# Side-chain swaps in a nanobody against an HxlR-type helix-turn-helix protein

The target, an HTH hxlR-type domain-containing protein from Bacteroidota: MRHTYHDIECCAAKVALDQISGKWKPIIIFHLSAGPRRFSELWREIPRVSKKVMLEQLRQLEAATLVERTVHNGFPPEVTYHLSGKGQQLAPILQQLEQWALTHIEGVVQIS

The starting nanobody (VHH): EVQLVESGGGLVQAGGSLRLSCAASGSISSIYSMGWYRQAPGKQRVVVASITSLGIKFYSNSVKGRFTISRDNAKNTVYLQMNSLKPEDTAVYYCWLLSSSGQVYWGQGTQVTVSS

The site spanned the target's Ser33 to Arg44 stretch, a strand surface around Thr70 and His82, and a helix running through Gly85, Gln88, Pro92 and Gln95. The binder's CDR1 and CDR2 faced that helix, CDR3 covered target Pro36 and the strands, and the framework reached target Glu41 and Arg44. Numbering is sequential along each chain and follows no antibody scheme.

Every structure and binding outcome here was computed, not measured. A script chose the swaps, building each mutant on the best binder so far, which I call the working design.

## Y32I and S33R

In CDR1, Tyr32 lay against target Ser84, Gly85 and Gln88 and hydrogen-bonded to the Gly85 backbone, while binder Ser33 grazed Gln88. The mutant was predicted to bind more loosely than the starting design. It could not be placed reliably on the target, and neither swap could be singled out.

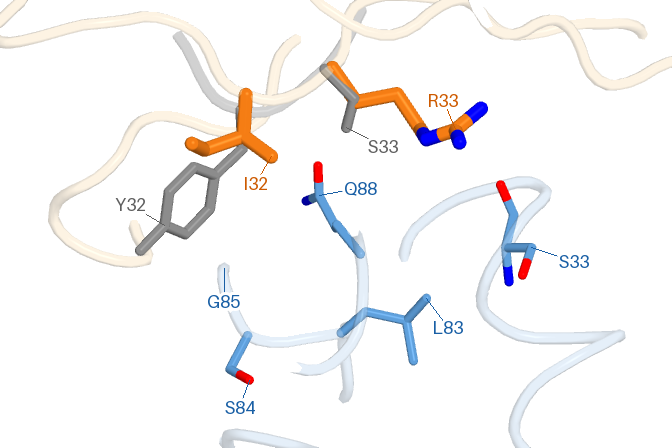
Y32I and S33R overlaid on the earlier pose, with old side chains gray, new ones orange, and target residues including Ser84, Gly85 and Gln88 blue. Only one of the repeated predictions is pictured each time, with dashes for its possible hydrogen bonds; the text counts only contacts that most of the models share.

## S33N and I56P

Binder Ser33 sat at the edge of target Gln88, and Ile56 in CDR2 rested on target Pro92. Predicted binding deteriorated, and no dependable pose emerged. Proline restricts the backbone and may have distorted CDR2, although the asparagine could also have contributed.

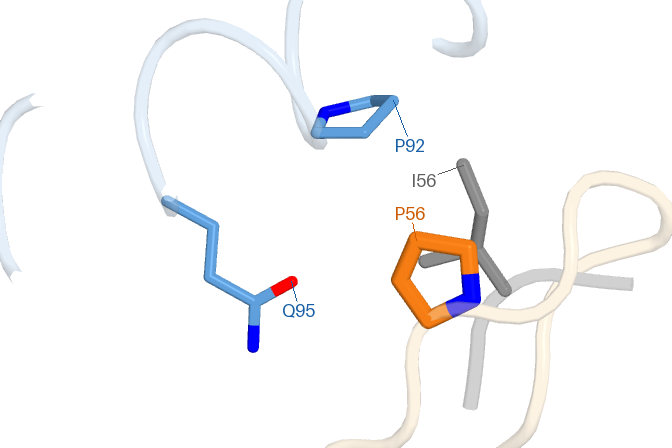
I56P beside target Pro92 and Gln95.

## Y32R

This swap replaced only the tyrosine lying on target Ser84, Gly85 and Gln88. It appeared to compromise modelled binding, leaving the pose uncertain. A flexible, positive side chain may be poorly suited to the start of a helix, where backbone amides already supply partial positive charge.

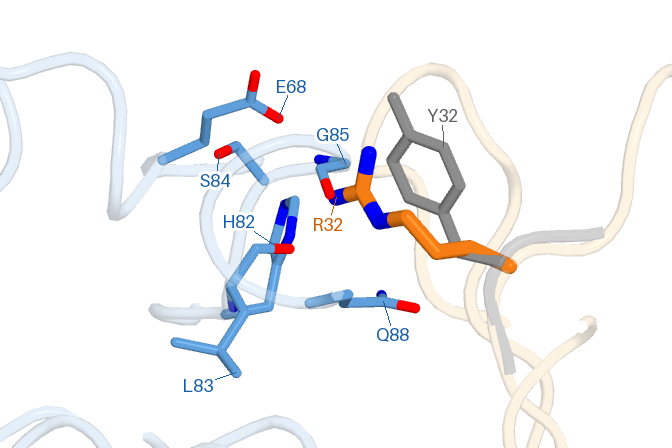
Y32R overlaid on the earlier pose near target Glu68, His82, Gly85 and Gln88.

## Y32L and I56F

Binder Tyr32 met the target helix at Gly85, and Ile56 met it farther along at Pro92. The prediction pointed to a tighter binder, so this mutant became the working design.

Leu32 lost the tyrosine's hydrogen bond and only brushed target His82, Leu83, Gly85 and Gln88, while Phe56 kept the Pro92 contact. Aromatic rings often stack well on proline, which is one plausible explanation, but the two swaps were not separated.

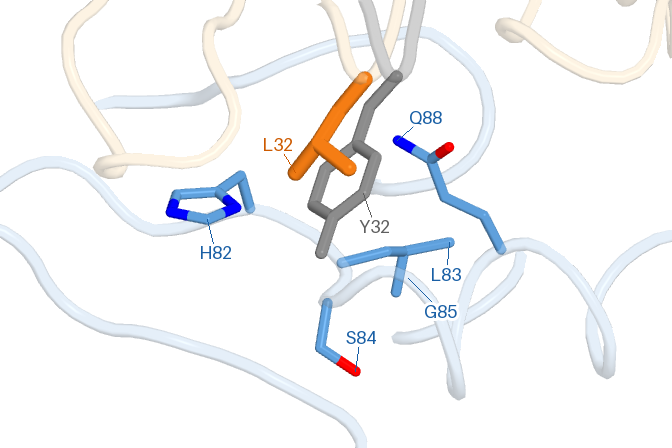
Y32L near target His82, Leu83, Gly85 and Gln88.

## F58L

In the working design, Phe58 of CDR2 leaned on target Ser33 and Ala91. With leucine there, predicted binding was far worse, and there was no trustworthy pose. Leucine is also hydrophobic, so the ring's size or flat shape probably mattered.

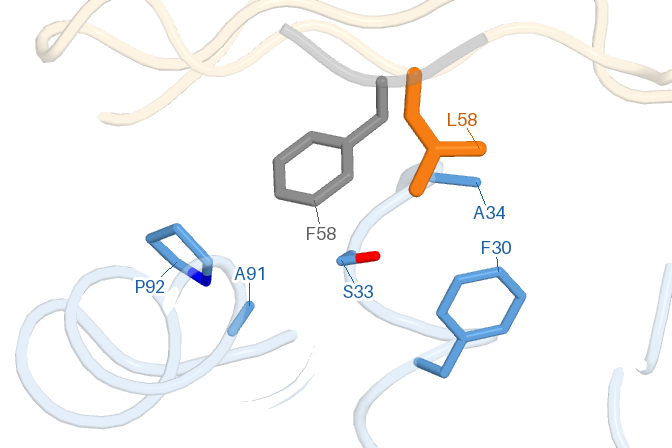
F58L among target Phe30, Ser33, Ala34 and Ala91.

## S50T and W96I

Binder Ser50 hydrogen-bonded to the backbone of target Ser33 and touched Ala34, while Trp96 in CDR3 covered target Gly35 and Pro36. The mutant was predicted to be much looser and found no convincing placement. Isoleucine may have failed to cover the loop as a broad indole could, or threonine's extra methyl may have crowded the target backbone.

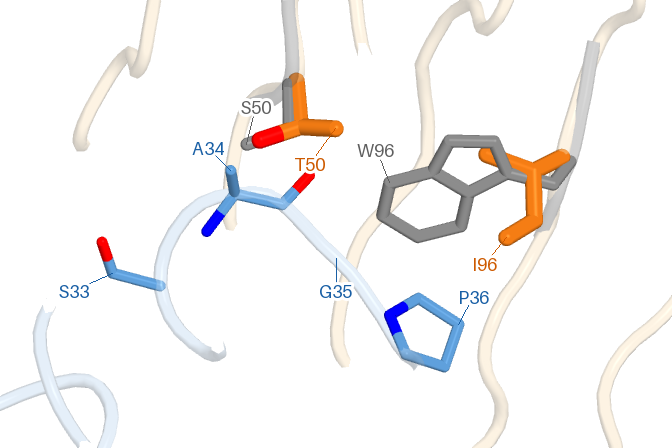
S50T and W96I overlaid on the earlier pose along target Ser33 to Pro36.

## G102L

Gly102 in CDR3 made only glancing contact with target Thr70, His72 and His82. Computed binding deteriorated sharply, with no reliable complex to inspect. Light contact did not make this position free to change: the loop may need glycine's unusual backbone angles, or lack room for a side chain.

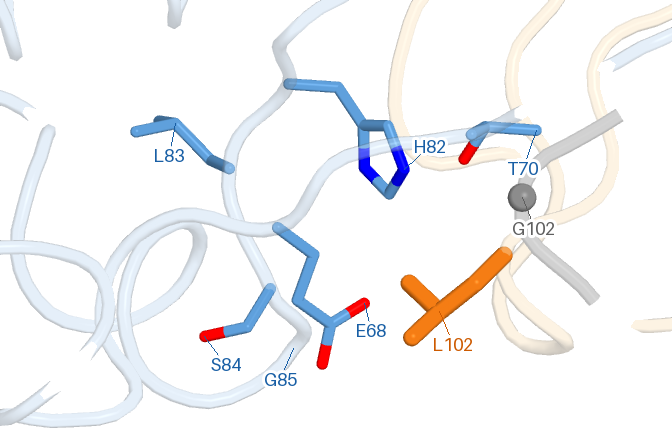
G102L near target Glu68, Thr70 and His82.

## L32F, S33G and S50F

Binder Leu32 and Ser33 both skimmed target Gln88, and binder Ser50 sat against target Ser33 and Ala34. These swaps appeared to compromise modelled binding severely. No firm pose showed why, though a phenyl ring could be hard to fit where serine had approached the target backbone so closely.

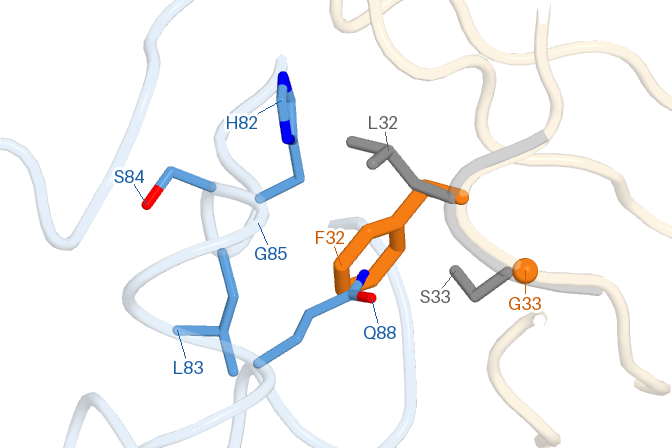
L32F and S33G overlaid on the earlier pose near target His82, Gly85 and Gln88.

## L32T and F58Y

Binder Leu32 lightly touched the area around target Gly85, and Phe58 contacted target Ser33 and Ala91. Predicted binding was worse, and the pose was unresolved. Each swap added a hydroxyl, which can be costly to bury without a partner, so either could have been responsible.

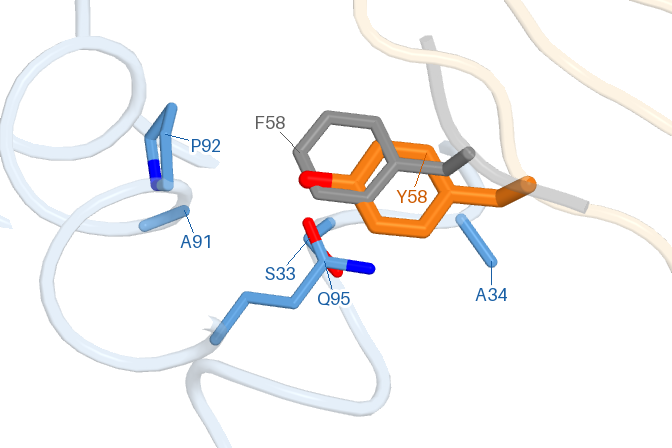
F58Y near target Ser33, Ala34, Ala91 and Gln95.

## S33Q

The binder's short Ser33 only just reached target Gln88. With glutamine, it was predicted to bind more tightly, and the swap was carried forward.

Gln33 hydrogen-bonded to both Gln88 and the backbone of target Ser33, suggesting that its longer amide side chain helped by bridging two parts of the site. Nearby, binder Phe56 gained target Gln95. Binder Ser50 gave up its bond to target Ser33 and its packing against Ala34, and Phe58 also lost target Ser33.

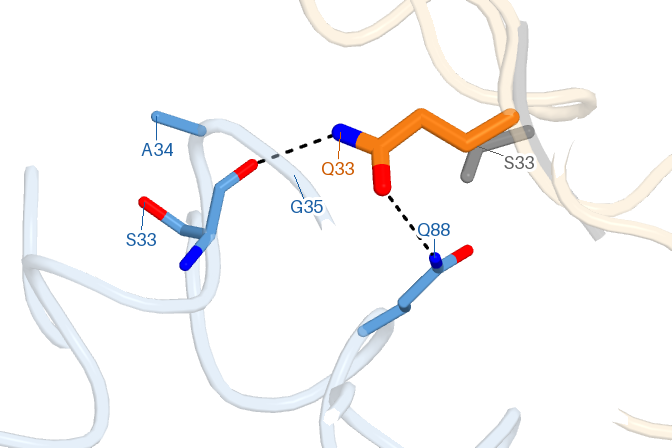
S33Q with target Ser33, Ala34, Gly35 and Gln88.

## L32G, F56W and V104L

Binder Leu32 grazed the target around Gly85 and Gln88, Phe56 lay on target Pro92 and Gln95, and Val104 in CDR3 touched target Pro36 and His72. Predicted binding deteriorated.

The binder shifted, with Trp56 additionally reaching target Gln96 and Leu104 contacting target Pro36, Thr70, Thr80 and His82. Gly32 kept only a faint touch on Gln88. CDR3 lost its hydrogen bonds from Gly102 to target Thr70 and from Gln103 to target His72, so the added packing may have come at the expense of polar fit.

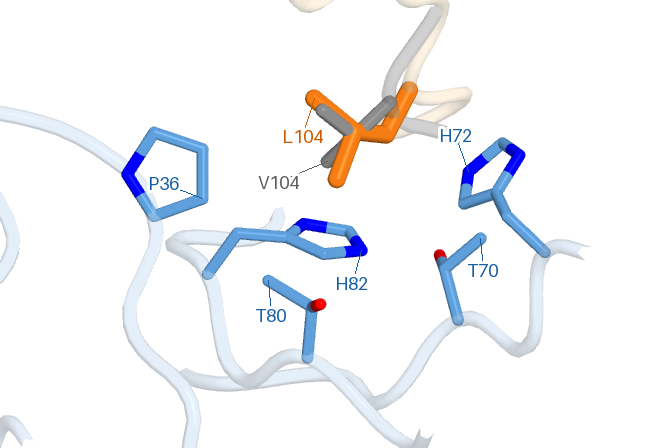
V104L near target Pro36, Thr70, Thr80 and His82, with the old binder overlaid on the new pose.

## V104I

This swap added one carbon to the valine touching target Pro36 and His72. It appeared neutral for modelled binding and was not kept. Ile104 retained those contacts and added target Thr80, but binder Gln103 lost its hydrogen bond to His72, perhaps cancelling the gain.

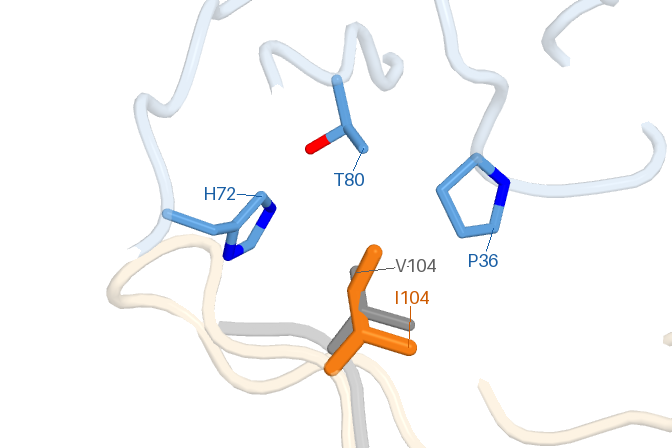
V104I beside target Pro36, His72 and Thr80.

## L54Y and V104I

Leu54 in CDR2 rested on target Gln89, and Val104 on target Pro36 and His72. Predicted binding was essentially unaffected, so the working design stayed.

Tyr54 both packed against and hydrogen-bonded to Gln89, and Ile104 again reached target Thr80. Those gains may have been offset by the loss of CDR3's hydrogen bonds to target Thr70 and His72.

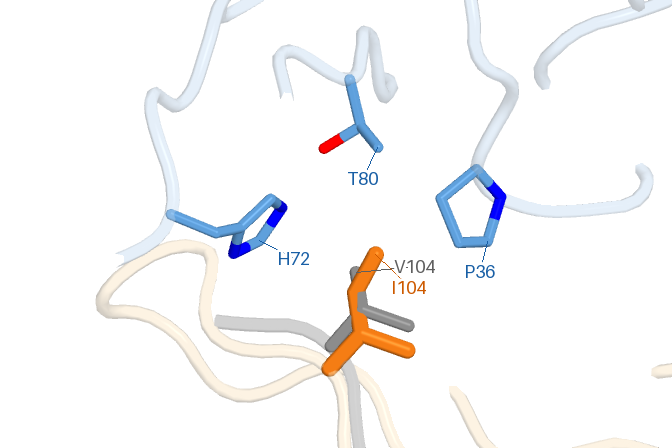
The V104I swap of this pair, with target Pro36, His72 and Thr80.

## S50T and T52I

In CDR2, Ser50 now hydrogen-bonded to the backbone of target Ala34, and Thr52 pressed against target Gln88. The mutant was predicted to be far looser, without a credible pose. Added bulk at 50 or lost polarity at 52 could explain it. This was another large drop involving S50T, again with a second swap present.

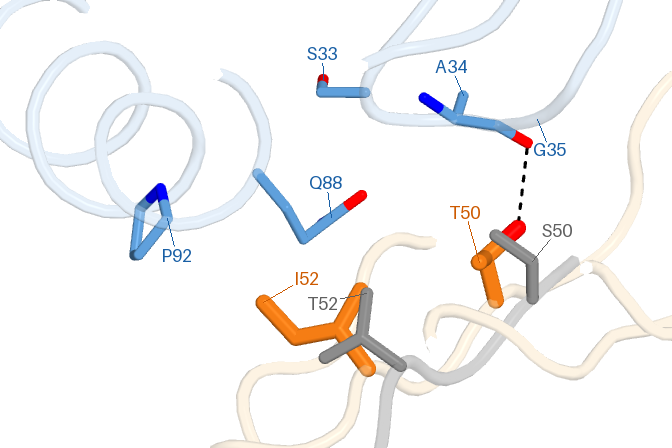
S50T and T52I near target Ser33, Ala34 and Gln88.

## Q33K, T52N and G102D

Binder Gln33 bridged target Ser33 and Gln88, Thr52 touched that same Gln88, and the Gly102 backbone hydrogen-bonded to target Thr70. Computed binding deteriorated greatly, and the placement was unreliable. Lysine cannot accept hydrogen bonds as glutamine does, and replacing Gly102 had been costly before, so both are suspects. The effect of T52N could not be read from this combination.

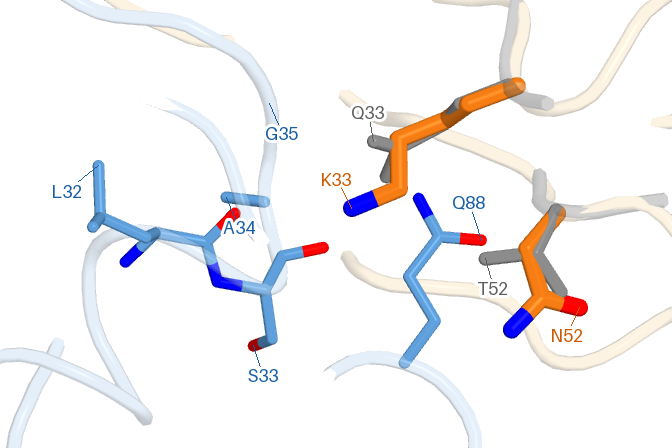
Q33K and T52N overlaid on the earlier pose near target Ser33, Ala34 and Gln88.

## T52N, L54Y and K57I

Within CDR2, Thr52 contacted target Gln88, Leu54 contacted target Gln89, and Lys57 had no consistent partner on the target. The swaps appeared to boost modelled binding, and all three entered the working design.

Asn52 hydrogen-bonded to both the backbone and side chain of Gln88, Tyr54 lay across Gln88 and Gln89, and the Ile57 backbone bonded to target Gln95. Binder Leu32, Gln33 and Phe56 also gained packing on target Gly85, Gln88 and Ser33, respectively. A closer fit along the helix is the likely explanation, though no single swap can take the credit.

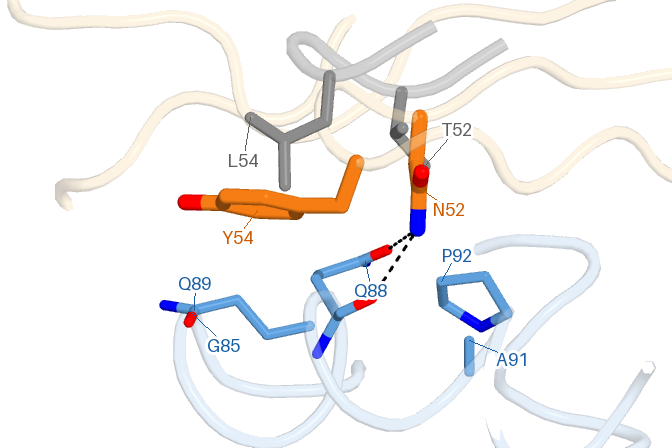
L54Y and T52N beside target Gln88, Gln89 and Pro92.

## F56L and G102L

Binder Phe56 now nestled among target Ser33, Ala91, Pro92 and Gln95, while the Gly102 backbone bonded to target Thr70. Predicted binding was far worse, with no clear pose. G102L alone had caused a large drop earlier and could account for this one, leaving the role of F56L open.

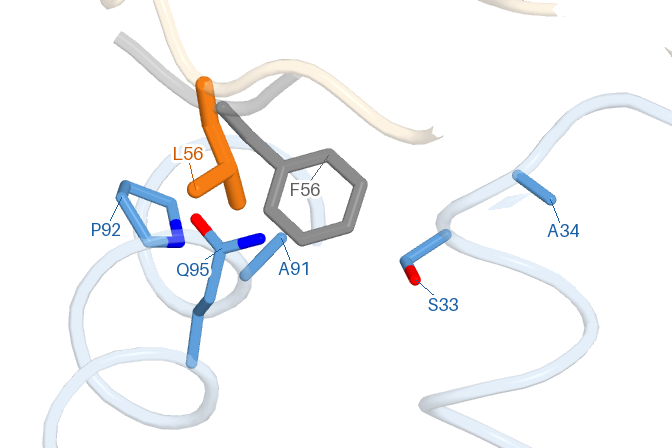
F56L overlaid on the earlier pose among target Ser33, Ala91, Pro92 and Gln95.

## Q33Y, F58L and W96S

Binder Gln33 linked target Ser33 and Gln88, Phe58 touched target Ala34, and Trp96 covered target Gly35 and Pro36. The mutant was predicted to bind much more loosely and could not be positioned with confidence. F58L had been damaging by itself, and removing the amide bridge and the indole may have compounded that.

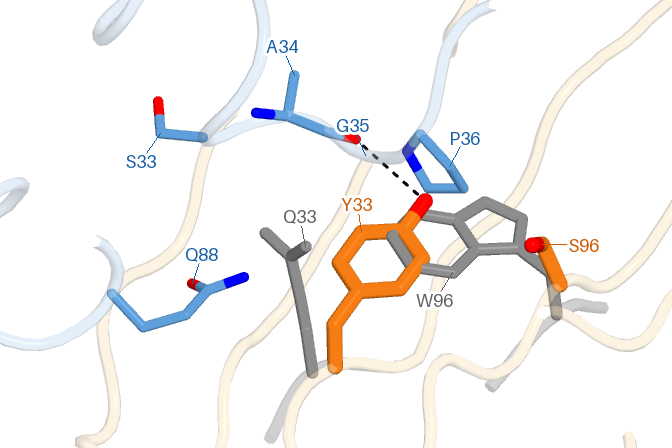
Q33Y and W96S near target Ser33, Gly35, Pro36 and Gln88.

## Y54L, F56L and V104I

Binder Tyr54 covered target Gln88 and Gln89, Phe56 occupied the patch around target Pro92, and Val104 touched target Pro36. Predicted binding deteriorated.

Leu54 kept only Gln89, Leu56 lost target Ser33 and Gln95, and the Ile57 backbone bond to Gln95 disappeared. Binder Leu32 and Gln33 also stopped packing against Gln88. Ile104 added target His72, Thr80 and His82, but that apparently did not make up for thinner coverage of the helix.

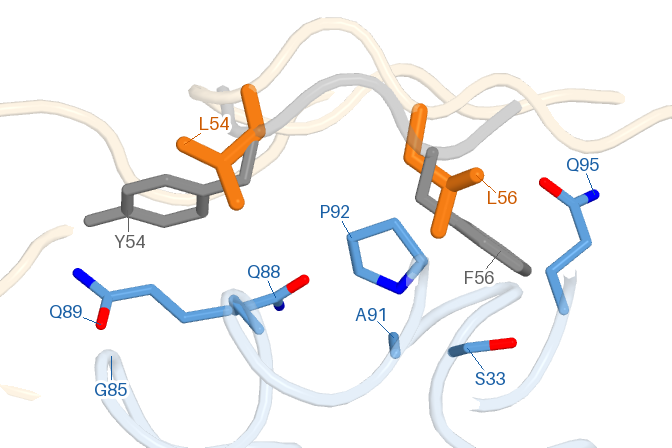
F56L and Y54L along target Gln88, Gln89, Pro92 and Gln95.

## The final design

The best design overall carried Y32L, S33Q, T52N, L54Y, I56F and K57I. It was predicted to bind far better than the start, with moderate confidence in the modelled interface.

Its sequence: EVQLVESGGGLVQAGGSLRLSCAASGSISSILQMGWYRQAPGKQRVVVASINSYGFIFYSNSVKGRFTISRDNAKNTVYLQMNSLKPEDTAVYYCWLLSSSGQVYWGQGTQVTVSS

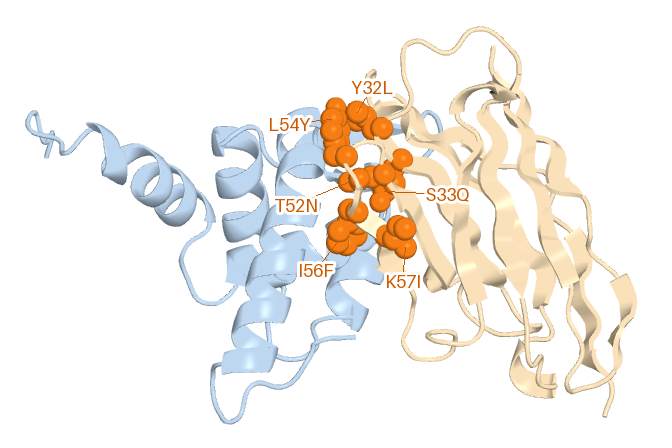
The final complex, with the target pale blue, the binder pale orange and side chains that differ from the start as orange spheres.

## What this target wants from a binder

The predictions favored amides around target Gln88, namely glutamine at binder position 33 and asparagine at 52. They also favored rings along the same helix, with Tyr54 over target Gln88 and Gln89 and Phe56 over target Pro92, accompanied by Leu32 and Ile57. Only S33Q improved predicted binding as a lone swap, so the others are supported as combinations.

Among the binder's original residues, the evidence was strongest for keeping Phe58 and Gly102. Small, polar Ser50 and broad Trp96 against the target's Ala34 to Pro36 stretch also looked worth preserving, though neither was changed alone. Framework contacts, including the Arg45 salt bridge to target Glu41, went untested.

The predictions argued against arginine at binder position 32 and leucine at 58 or 102 and, less directly, against extra bulk at 50 or positive charge at 33. Position 104 accepted valine or isoleucine, but the extra contact from isoleucine brought no predicted gain.